The target is bacterial 5-carboxymethyl-2-hydroxymuconate isomerase.

Target sequence: MGAEQNRPCQMPHFIIEAAGALDAPDDRQAAMTIVANVGAAQTFINGDDIKVRLYPCADFLALDGRTSFLHITVRLLAGRTAEQKEMLACALRDALDERFAKIQSISIEICDMDPVSYKKRLA

Starting nanobody, numbered sequentially along the chain: QLQLVESGGGLVQAGGSLRLSCTASGSTYAMGWFRQGPGKEREFVAVILISDGYKYYVDSVKGRFTISRDNAKNTLYLQMNSLKSEDTAVYYCAAHIREGGVFTYYWGKGTRVTVSS

Structure prediction before any mutation:
């Protein structure tokens, strides 16, 4: 196989932690849909590889007194530039802020996965 | 099983307009458009959430494309204005349905758009 055409990153995991937020099923659906489609809009992500999941936090504490937050961790194979990661993080923050303006804190972190130790099987 | 049927594709000159339609056979939570250009992977274009009409677009089409939905007809539209040659692609309608605890994508067969210079 030639190396003349590099593929976009394959294997992004979008992990949504919701605290004091997204209690209604329609809001959970909206959040997961927004995250999936923002991810799919990036030129360095193959949308067919995207997995999104949502964890409602049973208990949480924010010392500054806020009562709601969303945190999205994106894990993707290493090889994206700092600029590409920043573009994705800003796009996620902005889209979620636009739809969920009442959530008091929205934060996004992009984390590299090691291609040597990440393995995937599809059936 | 949800069925999605696209229409409205065709040949158009650069700078022109087309309107794509997609009819769904049942209720959906979100509908959107993806496209696949020659030799490229499928890419996201736009989505609309059914509950409140929230819309999101890829940057390359903002200001030129408008997604909308007629809830009574269960029909999704994509108005494409100021078309460019790089918009040439097969355009796929997609819909999200929640089935149990899983969100499932359903895809249409696609409609071809060719933008000539």
């Amino acid at each position: 196989m030639g190396a003349e055409q590099n593929r976009p990153c394959q294997m992004p995991h979008f992990i949504i932690e919701a605290a004091g937020a997204l209690d209604a099923p329609d809001d959970r659906q909206a959040a997961m849909t927004i995250v999936a489609n923002v991810g799919a809009a990036q030129t360095f992500i193959n949308g067919d590889d995207i997995k999104v999941r949502l964890y409602p936090c049973a208990d949480f504490l924010a010392l500054d007194g806020r009562t709601s937050f969303l945190h999205i961790t994106v894990r993707l194979l290493a090889g994206r530039t700092a600029e590409q990661k920043e573009m994705l993080a800003c796009a996620l923050r902005d889209a979620l802020d636009e739809r969920f303006a009442k959530i008091q804190s929205i934060s996004i972190e992009i984390c590299d996965m090691d291609p040597v130790s990440y393995k995937k099987r599809l059936a | 099983q949800l069925q999605l049927v696209e229409s409205g594709g065709g040949l158009v000159q650069a700078g022109g307009s087309l309107r794509l339609s997609c009819t769904a056979s049942g209720s959906t939570y979100a509908m959107g458009w993806f496209r696949q250009g020659p030799g490229k992977e499928r890419e996201f274009v736009a989505v609309i959430l059914i509950s409140d009409g929230y819309k999101y677009y890829v940057d390359s089409v903002k200001g030129r494309f408008t997604i909308s939905r007629d809830n009574a007809k269960n029909t999704l539209y994509l108005q494409m204005n100021s078309l460019k040659s790089e918009d040439t692609a097969v355009y796929y309608c997609a819909a999200h349905i929640r089935e149990g605890g899983v969100f499932t994508y359903y895809w249409g067969k696609g409609t071809r758009v060719t933008v000539s210079s």

All structures and binding outcomes here are computational predictions, and none has been measured.

## Design 1: positions 29 and 54

With arginine in place of Tyr29 and phenylalanine in place of Tyr54, the nanobody is predicted to be a stronger binder. Arg29 still lies against the target's Gln29, adding a hydrogen bond to it and a salt bridge to target Asp26. Phe54 keeps tyrosine's contacts with target Ile34, Glu98 and Arg99, so the hydroxyl looks dispensable. Either replacement could supply the gain, and both enter the template, the best design so far.

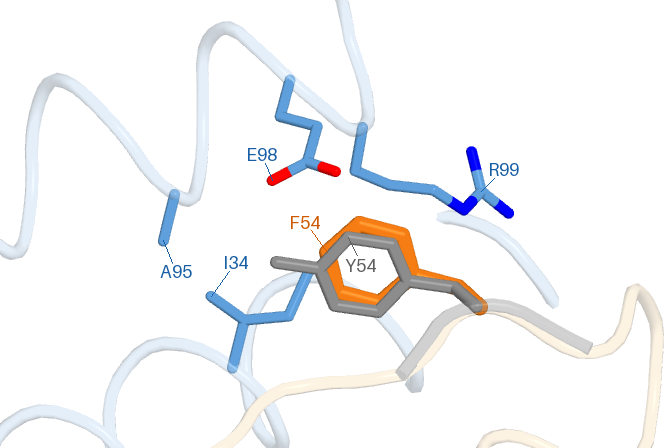
Phenylalanine (orange) in place of Tyr54 (gray), with target Ile34, Glu98 and Arg99 in blue. Only one of the repeated predictions is pictured each time, with dashes for its possible hydrogen bonds; the description keeps to bonds found in a majority of the models.

## Design 2: positions 29 and 56

For lysine in place of Arg29 and phenylalanine in place of Tyr56, the binding outlook is likely negative. Lys29 keeps the positive charge but loses the salt bridge to target Asp26 and the hydrogen bond to target Gln29. Phe56 still covers target Val38 and Ala95, and the binder's Ser51 gains contact with Asp26. The lost polar bonds are a plausible cause, though the missing hydroxyl could also matter. The template stands.

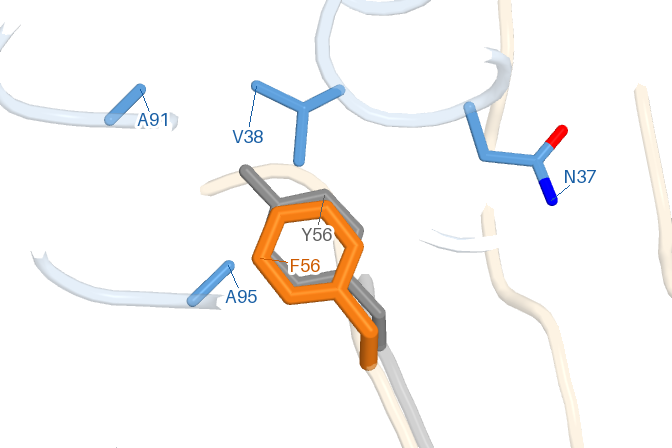
Phenylalanine in place of Tyr56, near target Val38 and Ala95.

## Design 3: positions 49 and 96

The predicted effect on affinity of valine in place of Leu49 and glutamine in place of His96 is severely detrimental. In the template, Leu49 rests on target Ala30 and Thr33, while His96 touches that threonine and hydrogen-bonds to it. Valine may be too short to reach this helix, but the variant has no reliable bound structure to inspect. Both replacements are dropped.

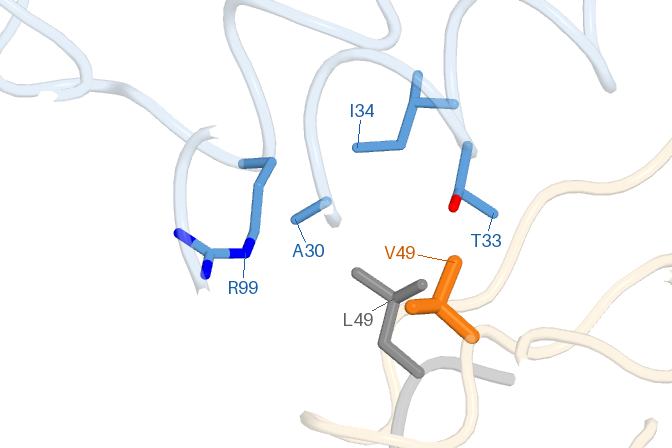
Valine in place of Leu49, near target Ala30, Thr33 and Ile34.

## Design 4: positions 49, 54 and 56

With proline in place of Leu49, asparagine in place of Phe54 and arginine in place of Tyr56, binding is expected to decrease sharply. The original side chains cover a largely nonpolar target surface that includes Ala30, Ile34, Val38 and Ala95. Polar or charged groups probably suit it poorly, and proline may distort the binder's strand. No convincing complex emerges, and the template is unchanged.

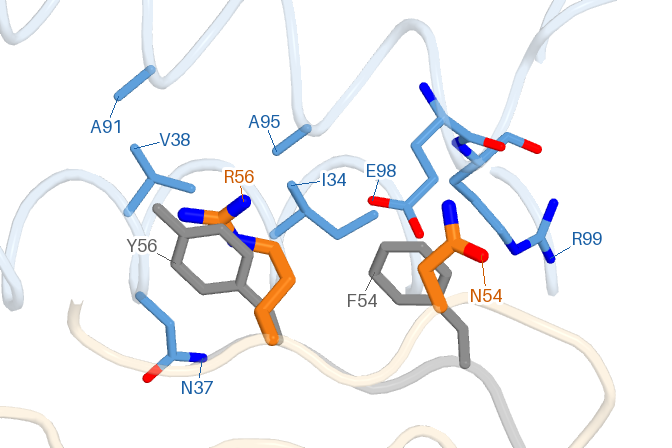
Arginine in place of Tyr56 and asparagine in place of Phe54, overlaid on the template's pose near target Ile34, Val38 and Ala95.

## Design 5: positions 29, 96 and 103

With threonine in place of Arg29 and leucine in place of both His96 and Phe103, the binder likely ranks above the template. Thr29 still touches target Gln29 but gives up arginine's polar bonds. Leu96 sits on target Thr33 without histidine's hydrogen bond, Leu103 retains contact with target Gln29 and Met32, and the binder's Arg98 now reaches Gln29 too.

A better nonpolar fit may outweigh the lost bonds, although no single replacement can be credited. The salt bridge to target Asp26 is evidently not essential. This becomes the template.

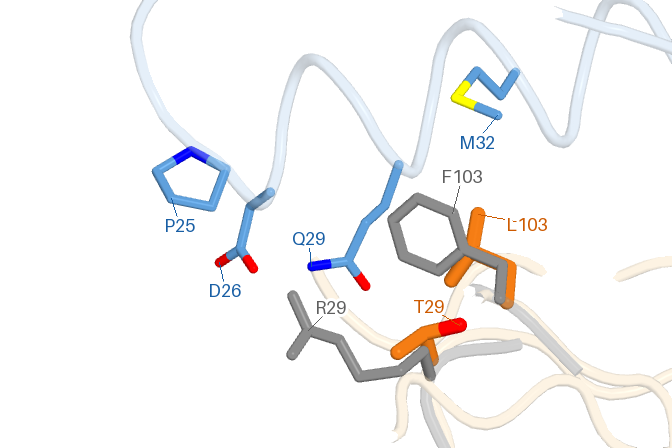
Leucine in place of Phe103 and threonine in place of Arg29, near target Asp26, Gln29 and Met32.

## Design 6: position 49

Threonine in place of Leu49 gives a far weaker predicted binder. Leucine spans target Ala30, Thr33 and Ile34, whereas the variant cannot be placed on the target with confidence. This lone replacement shows that position 49 matters in itself. Threonine is shorter, more polar and branched next to the backbone, so it probably cannot fill the same space. Leu49 stays.

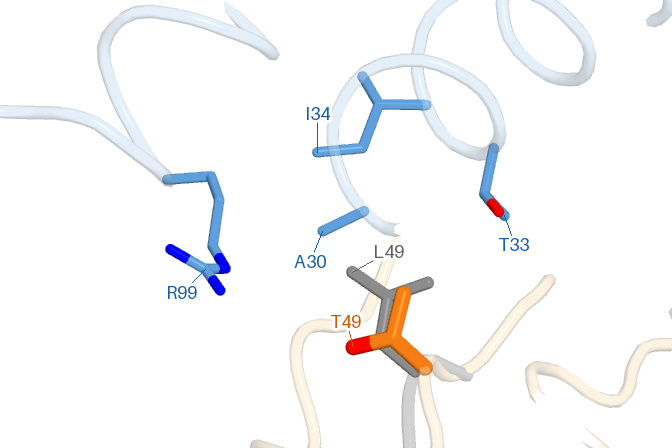
Threonine in place of Leu49, near target Ala30, Thr33 and Ile34.

## Design 7: positions 98 and 104

The binding outlook for lysine in place of Arg98 and valine in place of Thr104 is likely neutral. Arg98 leans on target Gln29, which lysine only grazes, and neither residue at 104 makes a lasting target contact. The arginine contact therefore seems to be worth little. The template is kept as it is.

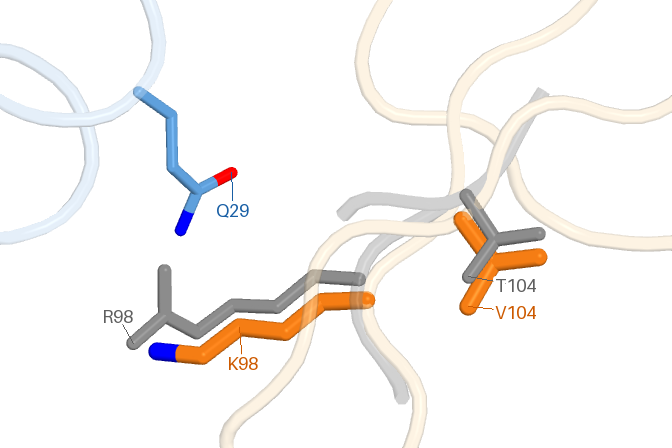
Lysine in place of Arg98 and valine in place of Thr104, with target Gln29.

## Design 8: position 54

Isoleucine in place of Phe54 has a strongly detrimental effect on computed affinity. The ring lies against target Ile34, Glu98 and Arg99, and without it no dependable binding mode appears. Hydrophobicity alone seems insufficient here: a flat ring can probably cover Ile34 and the carbon stems of the two charged residues better than a compact, branched side chain. Phe54 stays.

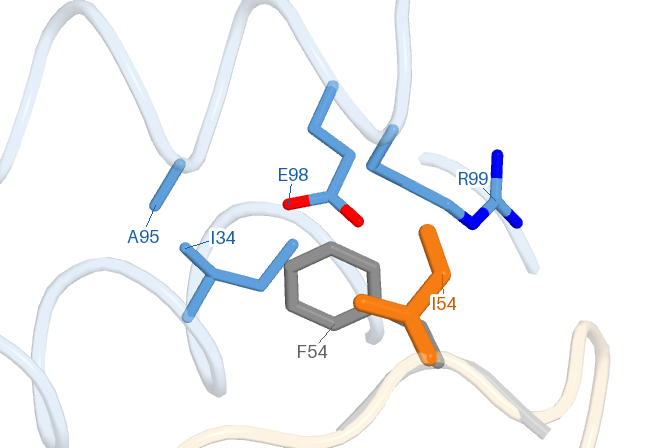
Isoleucine in place of Phe54, overlaid on the template's pose near target Ile34, Glu98 and Arg99.

## Design 9: positions 47, 49 and 56

With threonine in place of Val47, glycine in place of Leu49 and glutamate in place of Tyr56, binding is expected to fall steeply. Val47 normally touches target Asn37, but the variant's contacts are uncertain. Glycine removes the side chain covering target Ala30, Thr33 and Ile34, while glutamate would bring charge to target Val38 and Ala95. Either could be costly, and none of the replacements is kept.

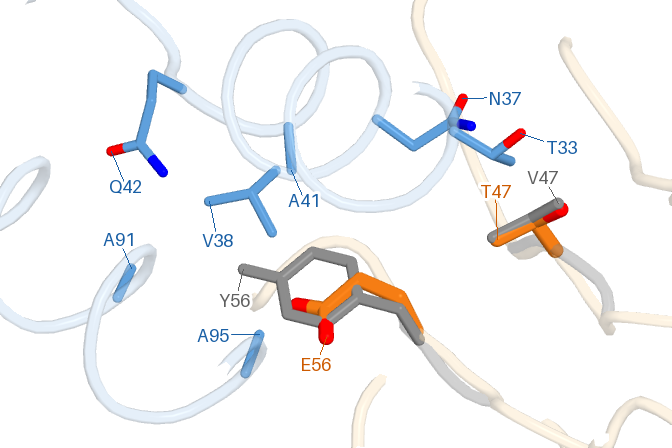
Glutamate in place of Tyr56 and threonine in place of Val47, overlaid on the template's pose near target Asn37, Val38 and Ala95.

## Design 10: position 105

With glutamine in place of Tyr105, the binder likely ranks above the template. Tyrosine hydrogen-bonds to target Asn37, whereas glutamine has no consistent partner on the target. The contacts do not explain the gain, though they suggest that this hydrogen bond is expendable. Gln105 joins the template.

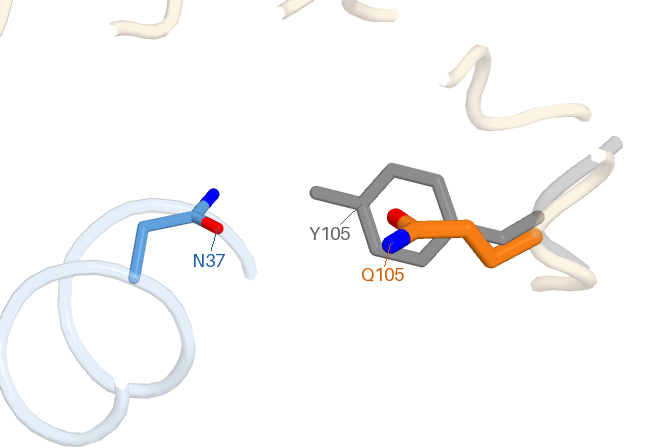
Glutamine in place of Tyr105, with target Asn37.

## Design 11: positions 51, 54 and 103

Alanine in place of Ser51, threonine in place of Phe54 and tyrosine in place of Leu103 make a much weaker predicted binder. In the template, Ser51 touches target Asp26 and Leu103 meets target Gln29 and Met32; the variant has no trustworthy placement. Losing the ring at 54 is the leading suspect, given design 8, but the other replacements may contribute. All are discarded.

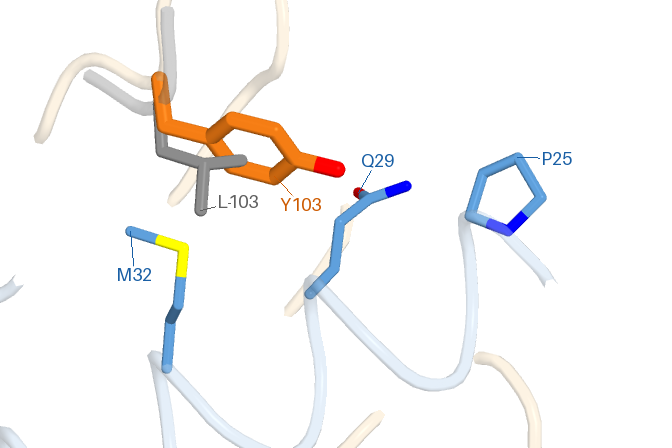
Tyrosine in place of Leu103, overlaid on the template's pose near target Gln29 and Met32.

## Design 12: positions 47, 56 and 98

For isoleucine in place of Val47, leucine in place of Tyr56 and histidine in place of Arg98, the binding outlook is likely negative. Ile47 only brushes target Thr33 and Asn37, where valine sat against Asn37. Leu56 touches target Asn37 and Val38 but no longer reaches Ala95, and the binder's Leu49 loses target Ile34. His98 adds a hydrogen bond to target Gln29, apparently too little to offset the looser packing. The template stands.

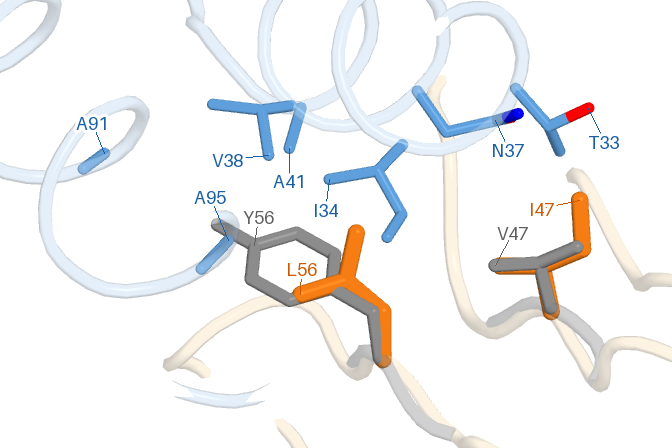
Leucine in place of Tyr56 and isoleucine in place of Val47, near target Asn37, Val38 and Ala95.

## Design 13: positions 29, 49 and 56

The expected effect on affinity of valine in place of Thr29, isoleucine in place of Leu49 and alanine in place of Tyr56 is highly detrimental. No clear bound arrangement is found. Alanine is probably too small to bridge target Val38 and Ala95, isoleucine changes the shape facing target Ala30, Thr33 and Ile34, and valine removes a hydroxyl beside target Gln29. Their effects cannot be separated, and none is carried forward.

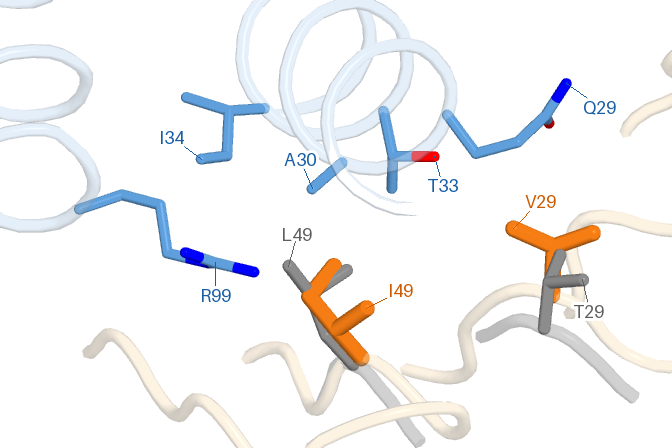
Isoleucine in place of Leu49 and valine in place of Thr29, near target Gln29, Ala30, Thr33 and Ile34.

## Design 14: positions 47, 51 and 56

With lysine in place of Val47, histidine in place of Ser51 and phenylalanine in place of Tyr56, binding is expected to decrease greatly. The small Val47 and Ser51 fit against target Asn37 and Asp26 respectively, so larger residues may crowd the interface, though there is no credible complex to confirm it. Phe56 also appeared in the weaker design 2, but is isolated in neither. The template is unchanged.

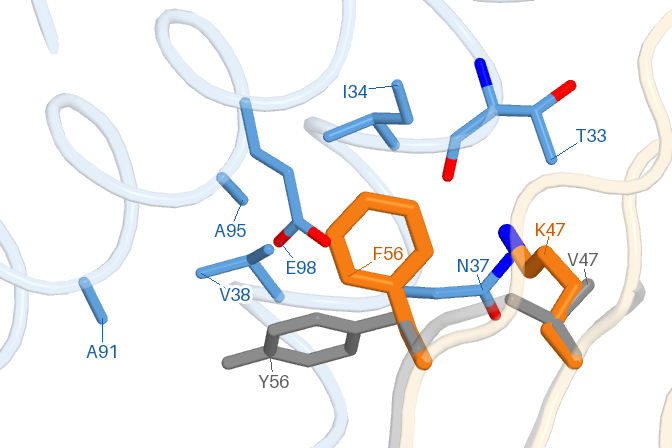
Phenylalanine in place of Tyr56 and lysine in place of Val47, overlaid on the template's pose near target Asn37, Val38 and Ala95.

## Design 15: positions 98, 102 and 104

With lysine in place of Arg98, alanine in place of Val102 and valine in place of Thr104, the binder likely ranks above the template. Lys98 has only a glancing contact with target Gln29, less than arginine had, and positions 102 and 104 have no stable target contact before or after. Since the other two replacements were neutral in design 7, Ala102 may make the difference, although the template has since gained Gln105. The contacts offer no explanation. All three are kept.

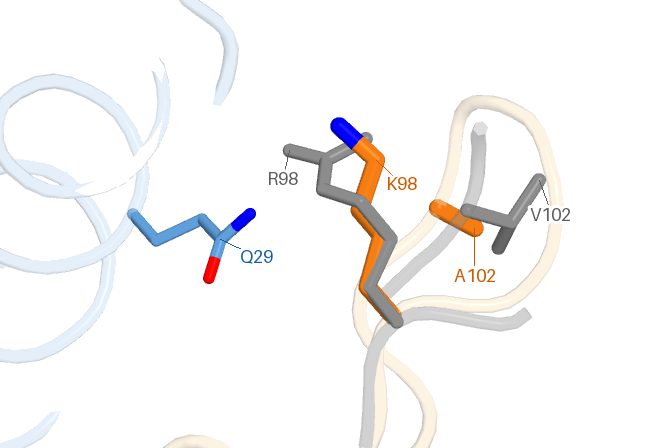
Lysine in place of Arg98 and alanine in place of Val102, with target Gln29.

## Design 16: position 52

Leucine in place of Asp52 is predicted to make a far weaker binder. Aspartate lies against target Arg99 and forms a salt bridge with it. Leucine cannot pair with that charge, which probably explains why the variant finds no well-defined position on the target. Asp52 stays.

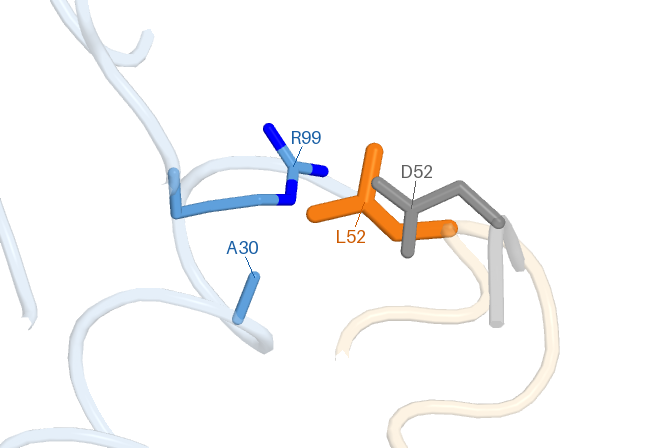
Leucine in place of Asp52, overlaid on the template's pose near target Ala30 and Arg99.

## What the predictions favor

The best overall is design 15, predicted to bind far better than the starting nanobody: QLQLVESGGGLVQAGGSLRLSCTASGSTTAMGWFRQGPGKEREFVAVILISDGFKYYVDSVKGRFTISRDNAKNTLYLQMNSLKSEDTAVYYCAALIKEGGALVQYWGKGTRVTVSS

It carries Thr29, Phe54, Leu96, Lys98, Ala102, Leu103, Val104 and Gln105.

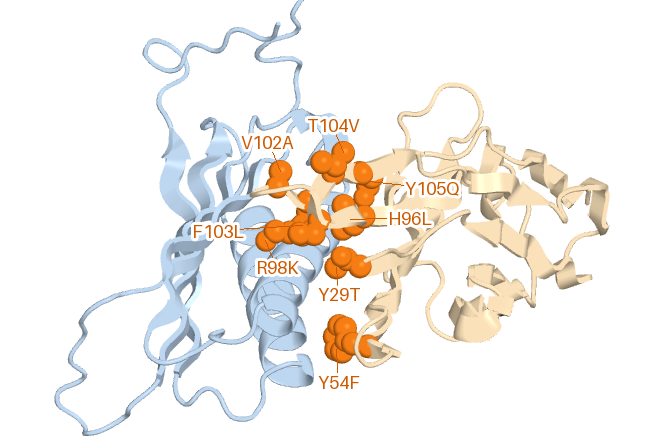
The final complex, with the target pale blue, the binder pale orange and the replaced side chains as orange spheres.

The predictions most clearly favor leucine at binder position 49 against target Ala30, Thr33 and Ile34, an aromatic ring at 54 against target Ile34, Glu98 and Arg99, and aspartate at 52 paired with that arginine. Tyr56 over target Val38 and Ala95, and the small Val47 and Ser51, also look worth keeping, though they are only changed in combinations.

Around this core, the favored binder has Leu96 on target Thr33, Leu103 on target Gln29 and Met32, and Thr29 hydrogen-bonded to Gln29. Its Phe44 and Val58 meet the target around Ala41, while its Glu41 and Arg42 form salt bridges with target Arg7 and Asp48 respectively; these four are never varied.

The predictions argue against shrinking the nonpolar core, making it polar or removing the charge that faces target Arg99. Polar bonds from binder positions 29, 96 and 105 appear much easier to give up.